User: The target is bis(5'-nucleosyl)-tetraphosphatase [asymmetrical] from Candidatus Verstraetearchaeota: MYLKKEKSAGFLIFKKDNNTIKYLFLKSKGRYDVPKGVQETGESEFEAALRELREETGINEVKVIPLFKKKIEYFYRLGKDNIKKEVTYFLGETNVDDIKVSKEHDGYEWLTKEEVFSKIKYENIRRLVEDAEKFIKNLNKEDV

The starting design is a 63-residue minibinder: MSKEKIIKAIVSKAIYFIKSNGLSKKQIKLLKKFIKQEFKENKFSKKDQIEFLKELIKEIKKL

Predicted complex (target, then binder):
Amino acid sequence: MYLKKEKSAGFLIFKKDNNTIKYLFLKSKGRYDVPKGVQETGESEFEAALRELREETGINEVKVIPLFKKKIEYFYRLGKDNIKKEVTYFLGETNVDDIKVSKEHDGYEWLTKEEVFSKIKYENIRRLVEDAEKFIKNLNKEDV
Amino acid sequence: MSKEKIIKAIVSKAIYFIKSNGLSKKQIKLLKKFIKQEFKENKFSKKDQIEFLKELIKEIKKL
């Protein structure tokens, strides 16, 4: 058996709406996904995340939260291969309301953290959003 | 991955941050924290840090 590595990068996108933080999720066949995709040869993780964000959502500019970087790892088997999939997530704010969903997805939704916990059962995604919200709120406190 | 490629990737993200977020007092503070974090995570020697700064200055001059 061989261990193969797949590297992906994504962007957790948020907006602030009336003292509420909402996070962008793409929808496919009843599943929620954070915008992400496979890192191409010659790209940094950050470049891949920006490219995939643009391709999947049409968002061209983000206010990046530079200290946030979260890696989520999975293992799965494909035939004879054991695959270690790594997704590195960055965090960014947008003011864009018009999301241009790629044909790979059939919709999108802006979810609060509480809605993420209610609608998404994957613990690693729940942790991602929880960590992001702590980070966003903590930035205001560090500006003493 | 080579130190040169790592340096260029970090510089590229720093430049993106500058262009997208600006350089207010808050943004400079965040940029400094980001750079310090990357130096620690990538175990940059002083030589590596100097090479990073040279590359950063080079890219800032293009703005």

Where does it sit on the target?

Advisor: It covers the target's loop from N60 to K69 and the nearby F46, L50 and F90. Binder helix 1 lays K13, Y16 and F17 against hydrophobic residues there, while K13, Y16, S20 and N21 hydrogen bond to the loop's backbone. Helix 2 reaches the target's P66, L67, E142 and D143. All structures and binding outcomes here are predictions, with nothing measured.

User: What does N21G do?

Advisor: N21, in binder helix 1, rests against target K63 and hydrogen bonds to the backbone of V64. The variant underperforms the starting design in silico and cannot be placed on the target with confidence. Glycine has no amide side chain and tends to loosen helices, and either could be the cause.

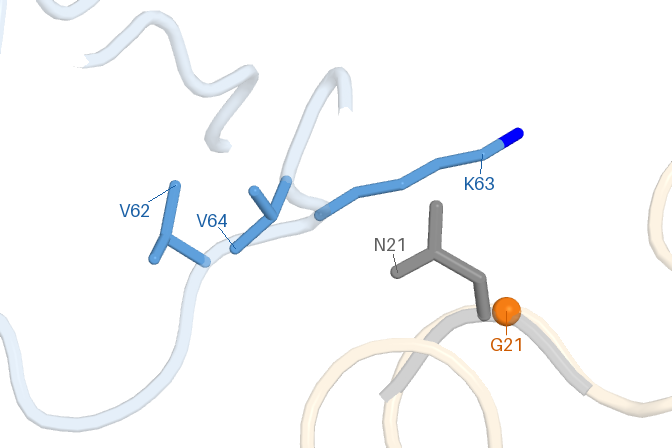
N21G near target V62, K63 and V64, with the old side chain in gray, the new residue in orange and the target's residues in blue. Throughout, dashed lines are the polar contacts of just the one model drawn; the text goes by what most predictions agree on, which may be fewer bonds.

User: And F17H?

Advisor: F17, a turn earlier, lies on target V64 and P66. With histidine there, the design underperforms in silico, so the starting design remains the parent sequence. No reliable pose emerges, which suggests that a more polar ring is a poor partner for this hydrophobic patch.

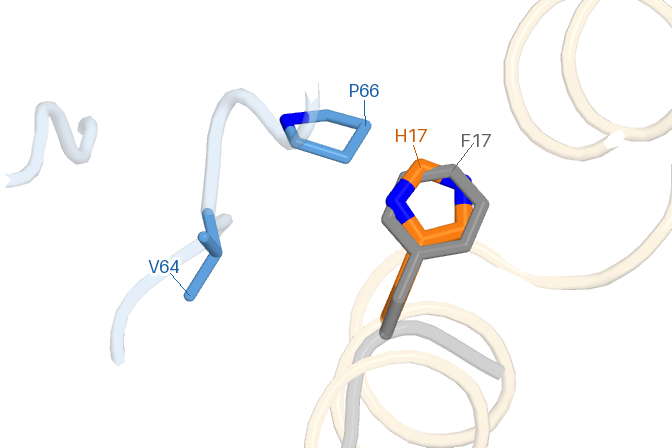
F17H beside target V64 and P66.

User: How does A9S fare?

Advisor: A9 in helix 1 only grazes target S44. This variant underperforms in silico. Serine grazes the same residue, while target V64 trades its contact with binder F17 for one with Y16. The contacts give no clear explanation, though serine favors helices less than alanine does.

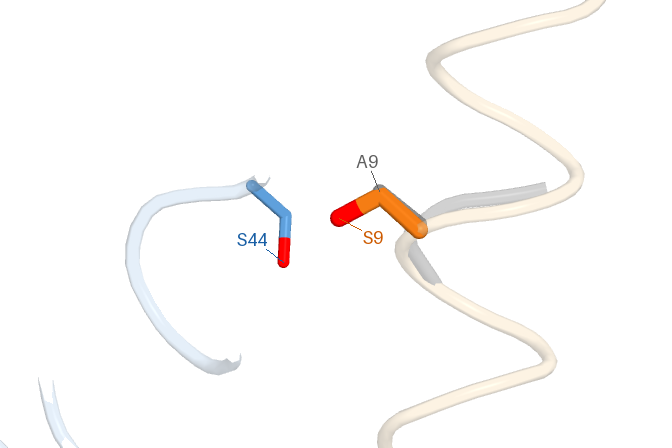
A9S beside target S44.

User: What about K13E?

Advisor: K13 in helix 1 leans on target F46 and F90 and hydrogen bonds to the backbone of P66. The charge reversal outperforms the parent sequence in silico and is carried forward. Glutamate keeps only the F46 contact. Binder Y16 now reaches target V64, binder L30 replaces F34 on target P66, and binder K33 loses its salt bridge to target E142. The helices may settle more favorably, or this lysine-rich binder may benefit from less positive charge.

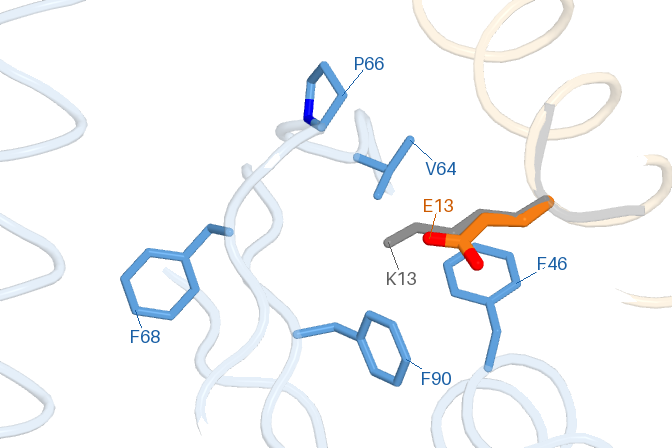
K13E among target F46, V64, P66, F68 and F90.

User: On that parent sequence, what does S20W do?

Advisor: S20 in helix 1 now hydrogen bonds to the target backbone at V64, in place of V62. Tryptophan underperforms by a wide margin in silico, leaving the binder's placement uncertain. It removes the hydroxyl and is probably hard to fit so near the loop.

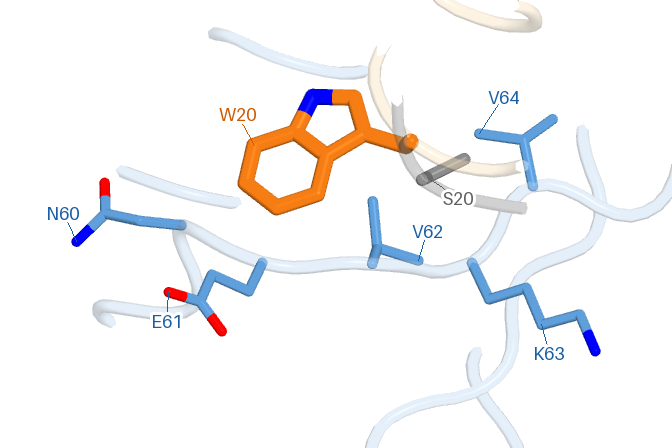
S20W along target N60, E61, V62, K63 and V64.

User: What happens with E38V?

Advisor: E38 in helix 2 forms a salt bridge with target K69. In silico, the variant underperforms the parent sequence. Valine makes no lasting contact with the target, so the lost charge pair is a likely cause.

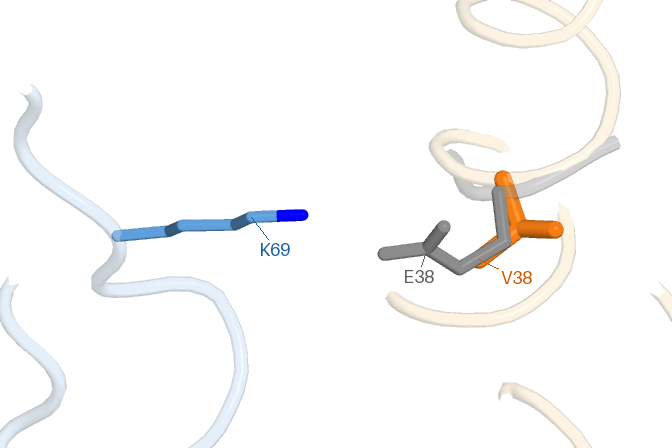
E38V near target K69.

User: And E41S?

Advisor: E41, further along helix 2, just brushes target K69. The variant is about level with the parent sequence in silico and is not kept. Serine has no consistent target contact, suggesting that this glutamate contributes little here.

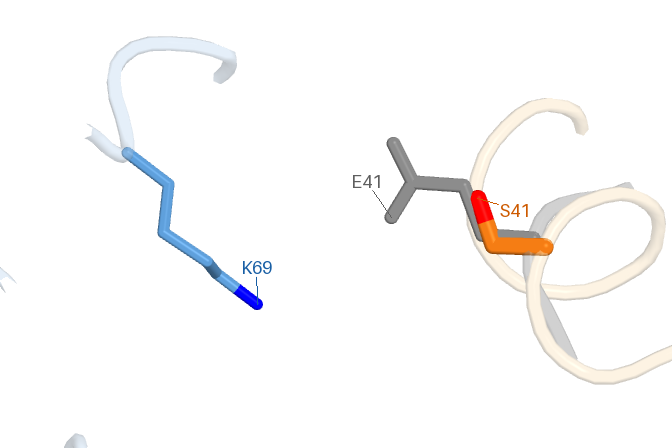
E41S near target K69.

User: How does K33L+I57K compare?

Advisor: K33 in helix 2 lies against target L67, while I57 in helix 3 has no regular partner on the target. Together the mutations outperform the parent sequence in silico, and both join K13E. L33 keeps the L67 contact, and K57 stays off the interface. Leucine plausibly suits a hydrophobic neighbor better than lysine, but neither mutation is tested alone, so the credit cannot be assigned.

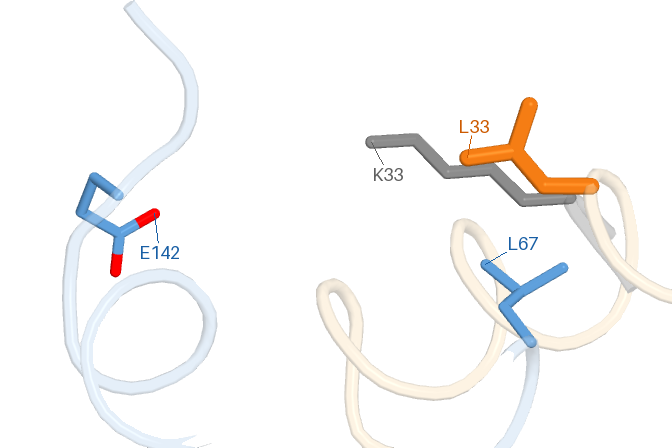
K33L with target L67 and E142.

User: What does S20V give?

Advisor: Binder S20 still hydrogen bonds to the backbone of target V64. Valine underperforms heavily in silico. It rests on target E61, and binder N21 loses its contact with target K63. Even a modest nonpolar side chain seems unable to replace the hydroxyl's bond.

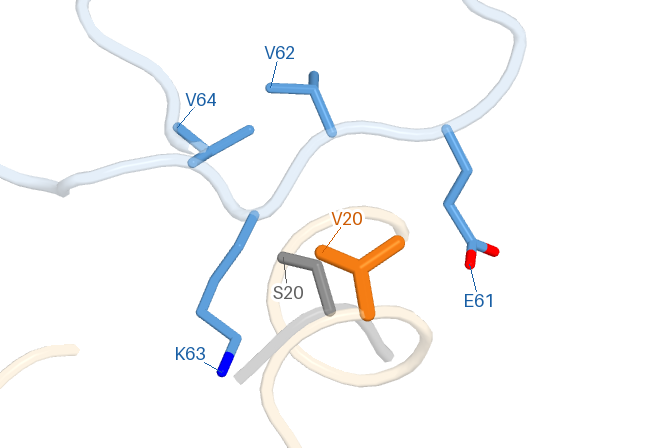
S20V along target E61, V62, K63 and V64.

User: What about F17Y+Q37E?

Advisor: Binder F17 covers target V64 and P66, and Q37 in helix 2 meets target L67. The pair roughly matches the parent sequence in silico and is not adopted. Y17 retains only P66, and E37 merely skims L67. Both mutations appear tolerated, although opposing effects could be cancelling.

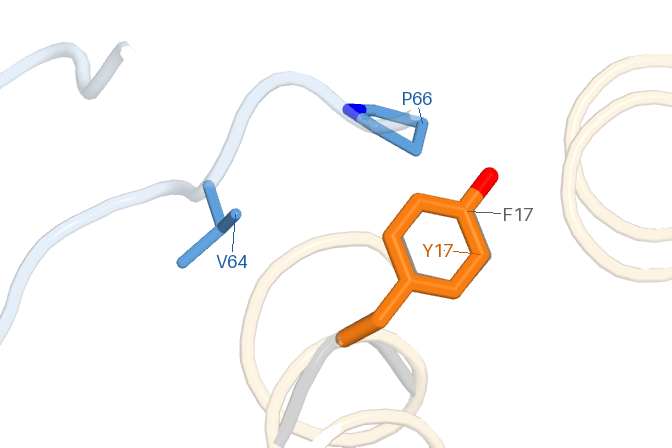
F17Y beside target V64 and P66.

User: And E13G+F17L?

Advisor: In helix 1, E13 contacts target F46, and F17 contacts V64 and P66. This variant greatly underperforms in silico. The binder takes a different pose, with G13 lightly touching target K63 through P66, and L17 on target P66 and L139. Glycine may destabilize the helix, but its effect cannot be separated from that of leucine.

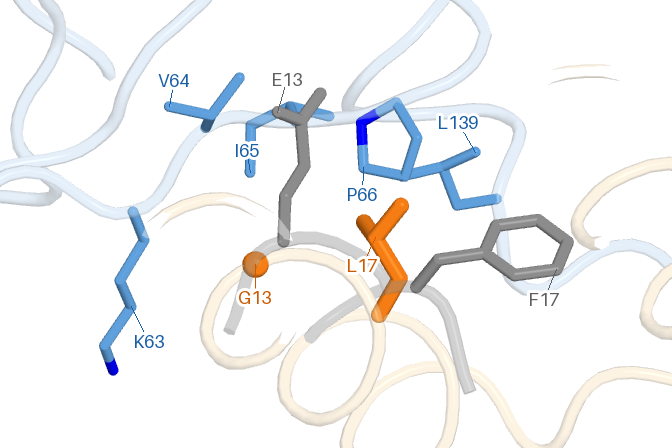
E13G+F17L with target K63, V64, I65, P66 and L139, the old binder laid onto the new pose.

User: What does K29R change?

Advisor: K29 in helix 2 has no persistent target contact. The result is essentially a tie in silico, and lysine stays. Arginine keeps the charge and only just reaches target E142, apparently too little to matter.

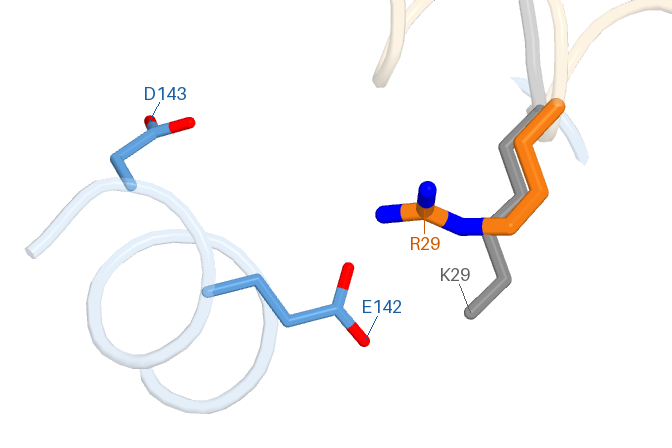
K29R near target E142 and D143.

User: How about F34D?

Advisor: F34 in helix 2 makes only glancing contact with target L67. Aspartate underperforms severely in silico, and no dependable pose is predicted. So slight a contact does not explain this; the ring may instead support the binder's own hydrophobic core.

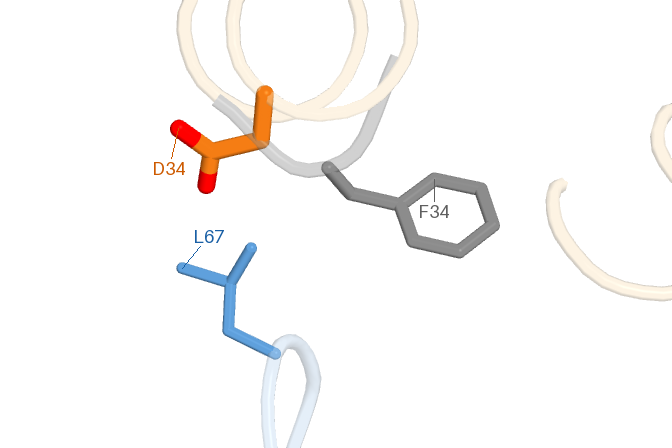
F34D near target L67, with the variant laid onto the earlier design's pose.

User: What happens with F17I?

Advisor: Binder F17 sits on target V64 and P66. Isoleucine outperforms it in silico and becomes part of the parent sequence. I17 holds both contacts, while binder L30 comes off P66. A compact, branched hydrophobe may fit this patch more snugly than a ring, though the contacts alone do not show why.

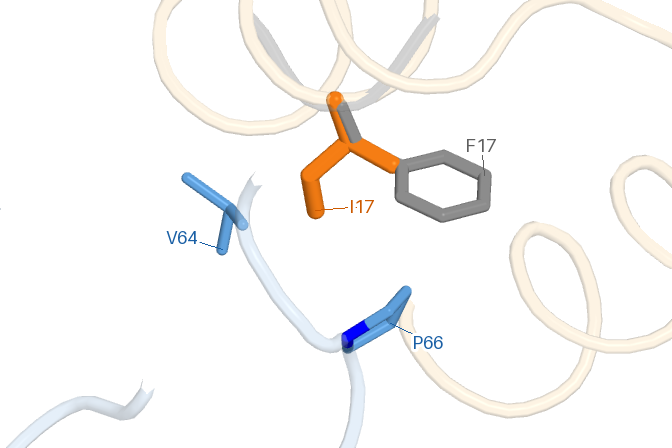
F17I beside target V64 and P66.

User: And F34A?

Advisor: Binder F34 is still at the fringe of target L67. In silico, alanine underperforms the new parent sequence by a large margin. A34 actually settles onto L67 and binder L30 regains target P66, but binder S20 loses its hydrogen bond to V64. Taken with F34D, this suggests that the large hydrophobic side chain holds the helices in position.

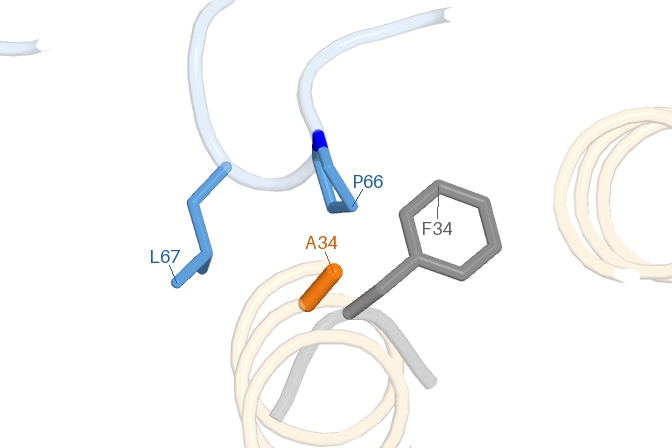
F34A near target P66 and L67.

User: What does A14Y do?

Advisor: A14 in helix 1 has no stable contact with the target. The variant underperforms in silico. Tyrosine finds no partner either. Binder K26 and L30 gain contacts with target L139 and P66, respectively, while S20 loses its bond to target V64. The extra bulk may shift how the helices sit.

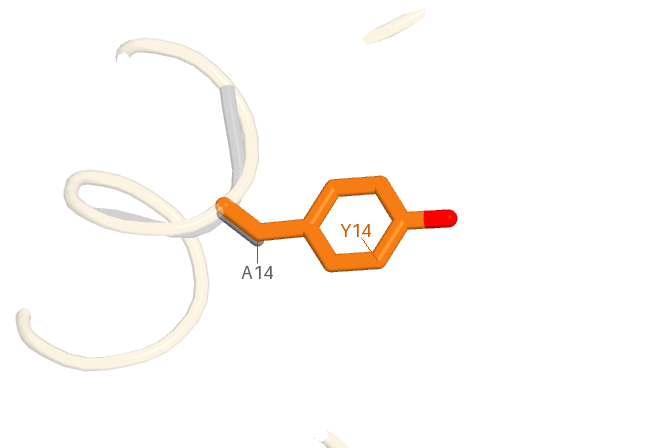
A14Y, with no target residue close enough to be drawn.

User: What about Q37E alone?

Advisor: Binder Q37 rests on target L67. Glutamate performs about the same in silico, so glutamine stays. The L67 contact becomes faint, as in F17Y+Q37E, implying that close contact here is dispensable.

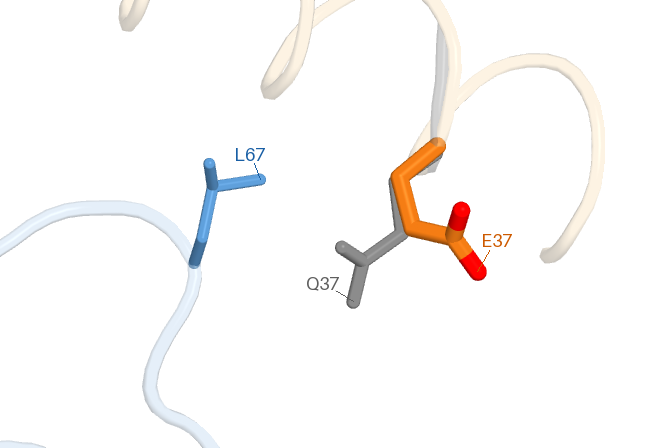
Q37E beside target L67.

User: How does S20F fare?

Advisor: In the parent sequence, S20 retains its hydrogen bond to the backbone of target V64. Phenylalanine underperforms in silico. Like valine, it lies against target E61. All three replacements at this position lack serine's hydroxyl, which points to the lost bond more than to size alone.

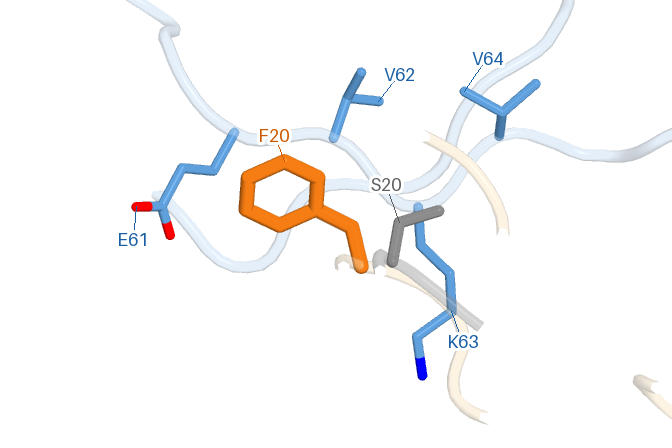
S20F along target E61, V62, K63 and V64.

User: And A9W?

Advisor: Binder A9 lightly touches target S44. With tryptophan, the design underperforms in silico. The ring spreads over target E43 and S44, but binder S20 loses its bond to V64. Added contact at the edge may come at the expense of the fit along the loop.

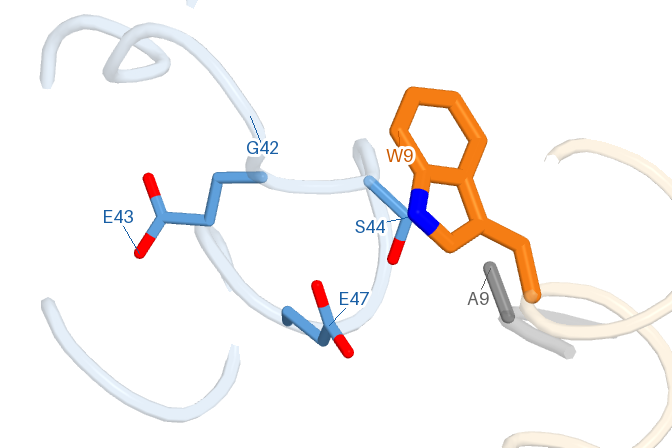
A9W near target G42, E43, S44 and E47.

User: Which design is best overall?

Advisor: The one carrying K13E+F17I+K33L+I57K. It far outperforms the starting design in silico, and its interface is predicted with confidence. Its sequence is: MSKEKIIKAIVSEAIYIIKSNGLSKKQIKLLKLFIKQEFKENKFSKKDQIEFLKELKKEIKKL

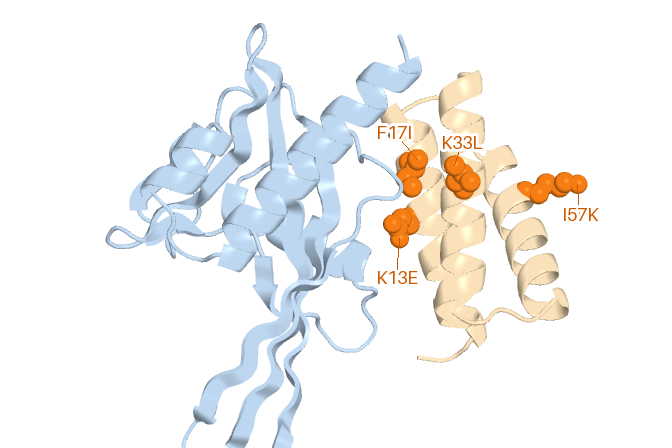
The whole final complex, with the target pale blue, the binder pale orange and the side chains that differ from the start as orange spheres.

User: What does this target want from a binder?

Advisor: The predictions favor a helix that combines hydrophobic contact with hydrogen bonds to the target loop's backbone. Binder Y16 does both, touching target F46, L50, V62 and V64 and bonding to V62, though no variant tests it. Binder position 17 favors a hydrophobe over target V64 and P66, with isoleucine the best tried. Small polar side chains, S20 and N21, bond to the backbone of target V64, and glutamate is preferred to lysine at binder position 13, beside target F46.

On helix 2, the predictions favor an acidic residue at 38 facing target K69, and the large hydrophobic F34 despite its scant target contact. Binder K26 pairs with target D143 and bonds to the backbone of L139, while L33, introduced together with K57, lies on target L67. Binder positions 29, 37 and 41 tolerate the mutations tried, although E41 also pairs with target K69 in the final design.

The predictions disfavor nonpolar replacements for binder S20, glycine at 21, histidine at 17, valine at 38, and a small or charged residue at 34. They also favor leaving alanine at 9 and 14, where bulky replacements add contacts to the interface but cost S20 its hydrogen bond.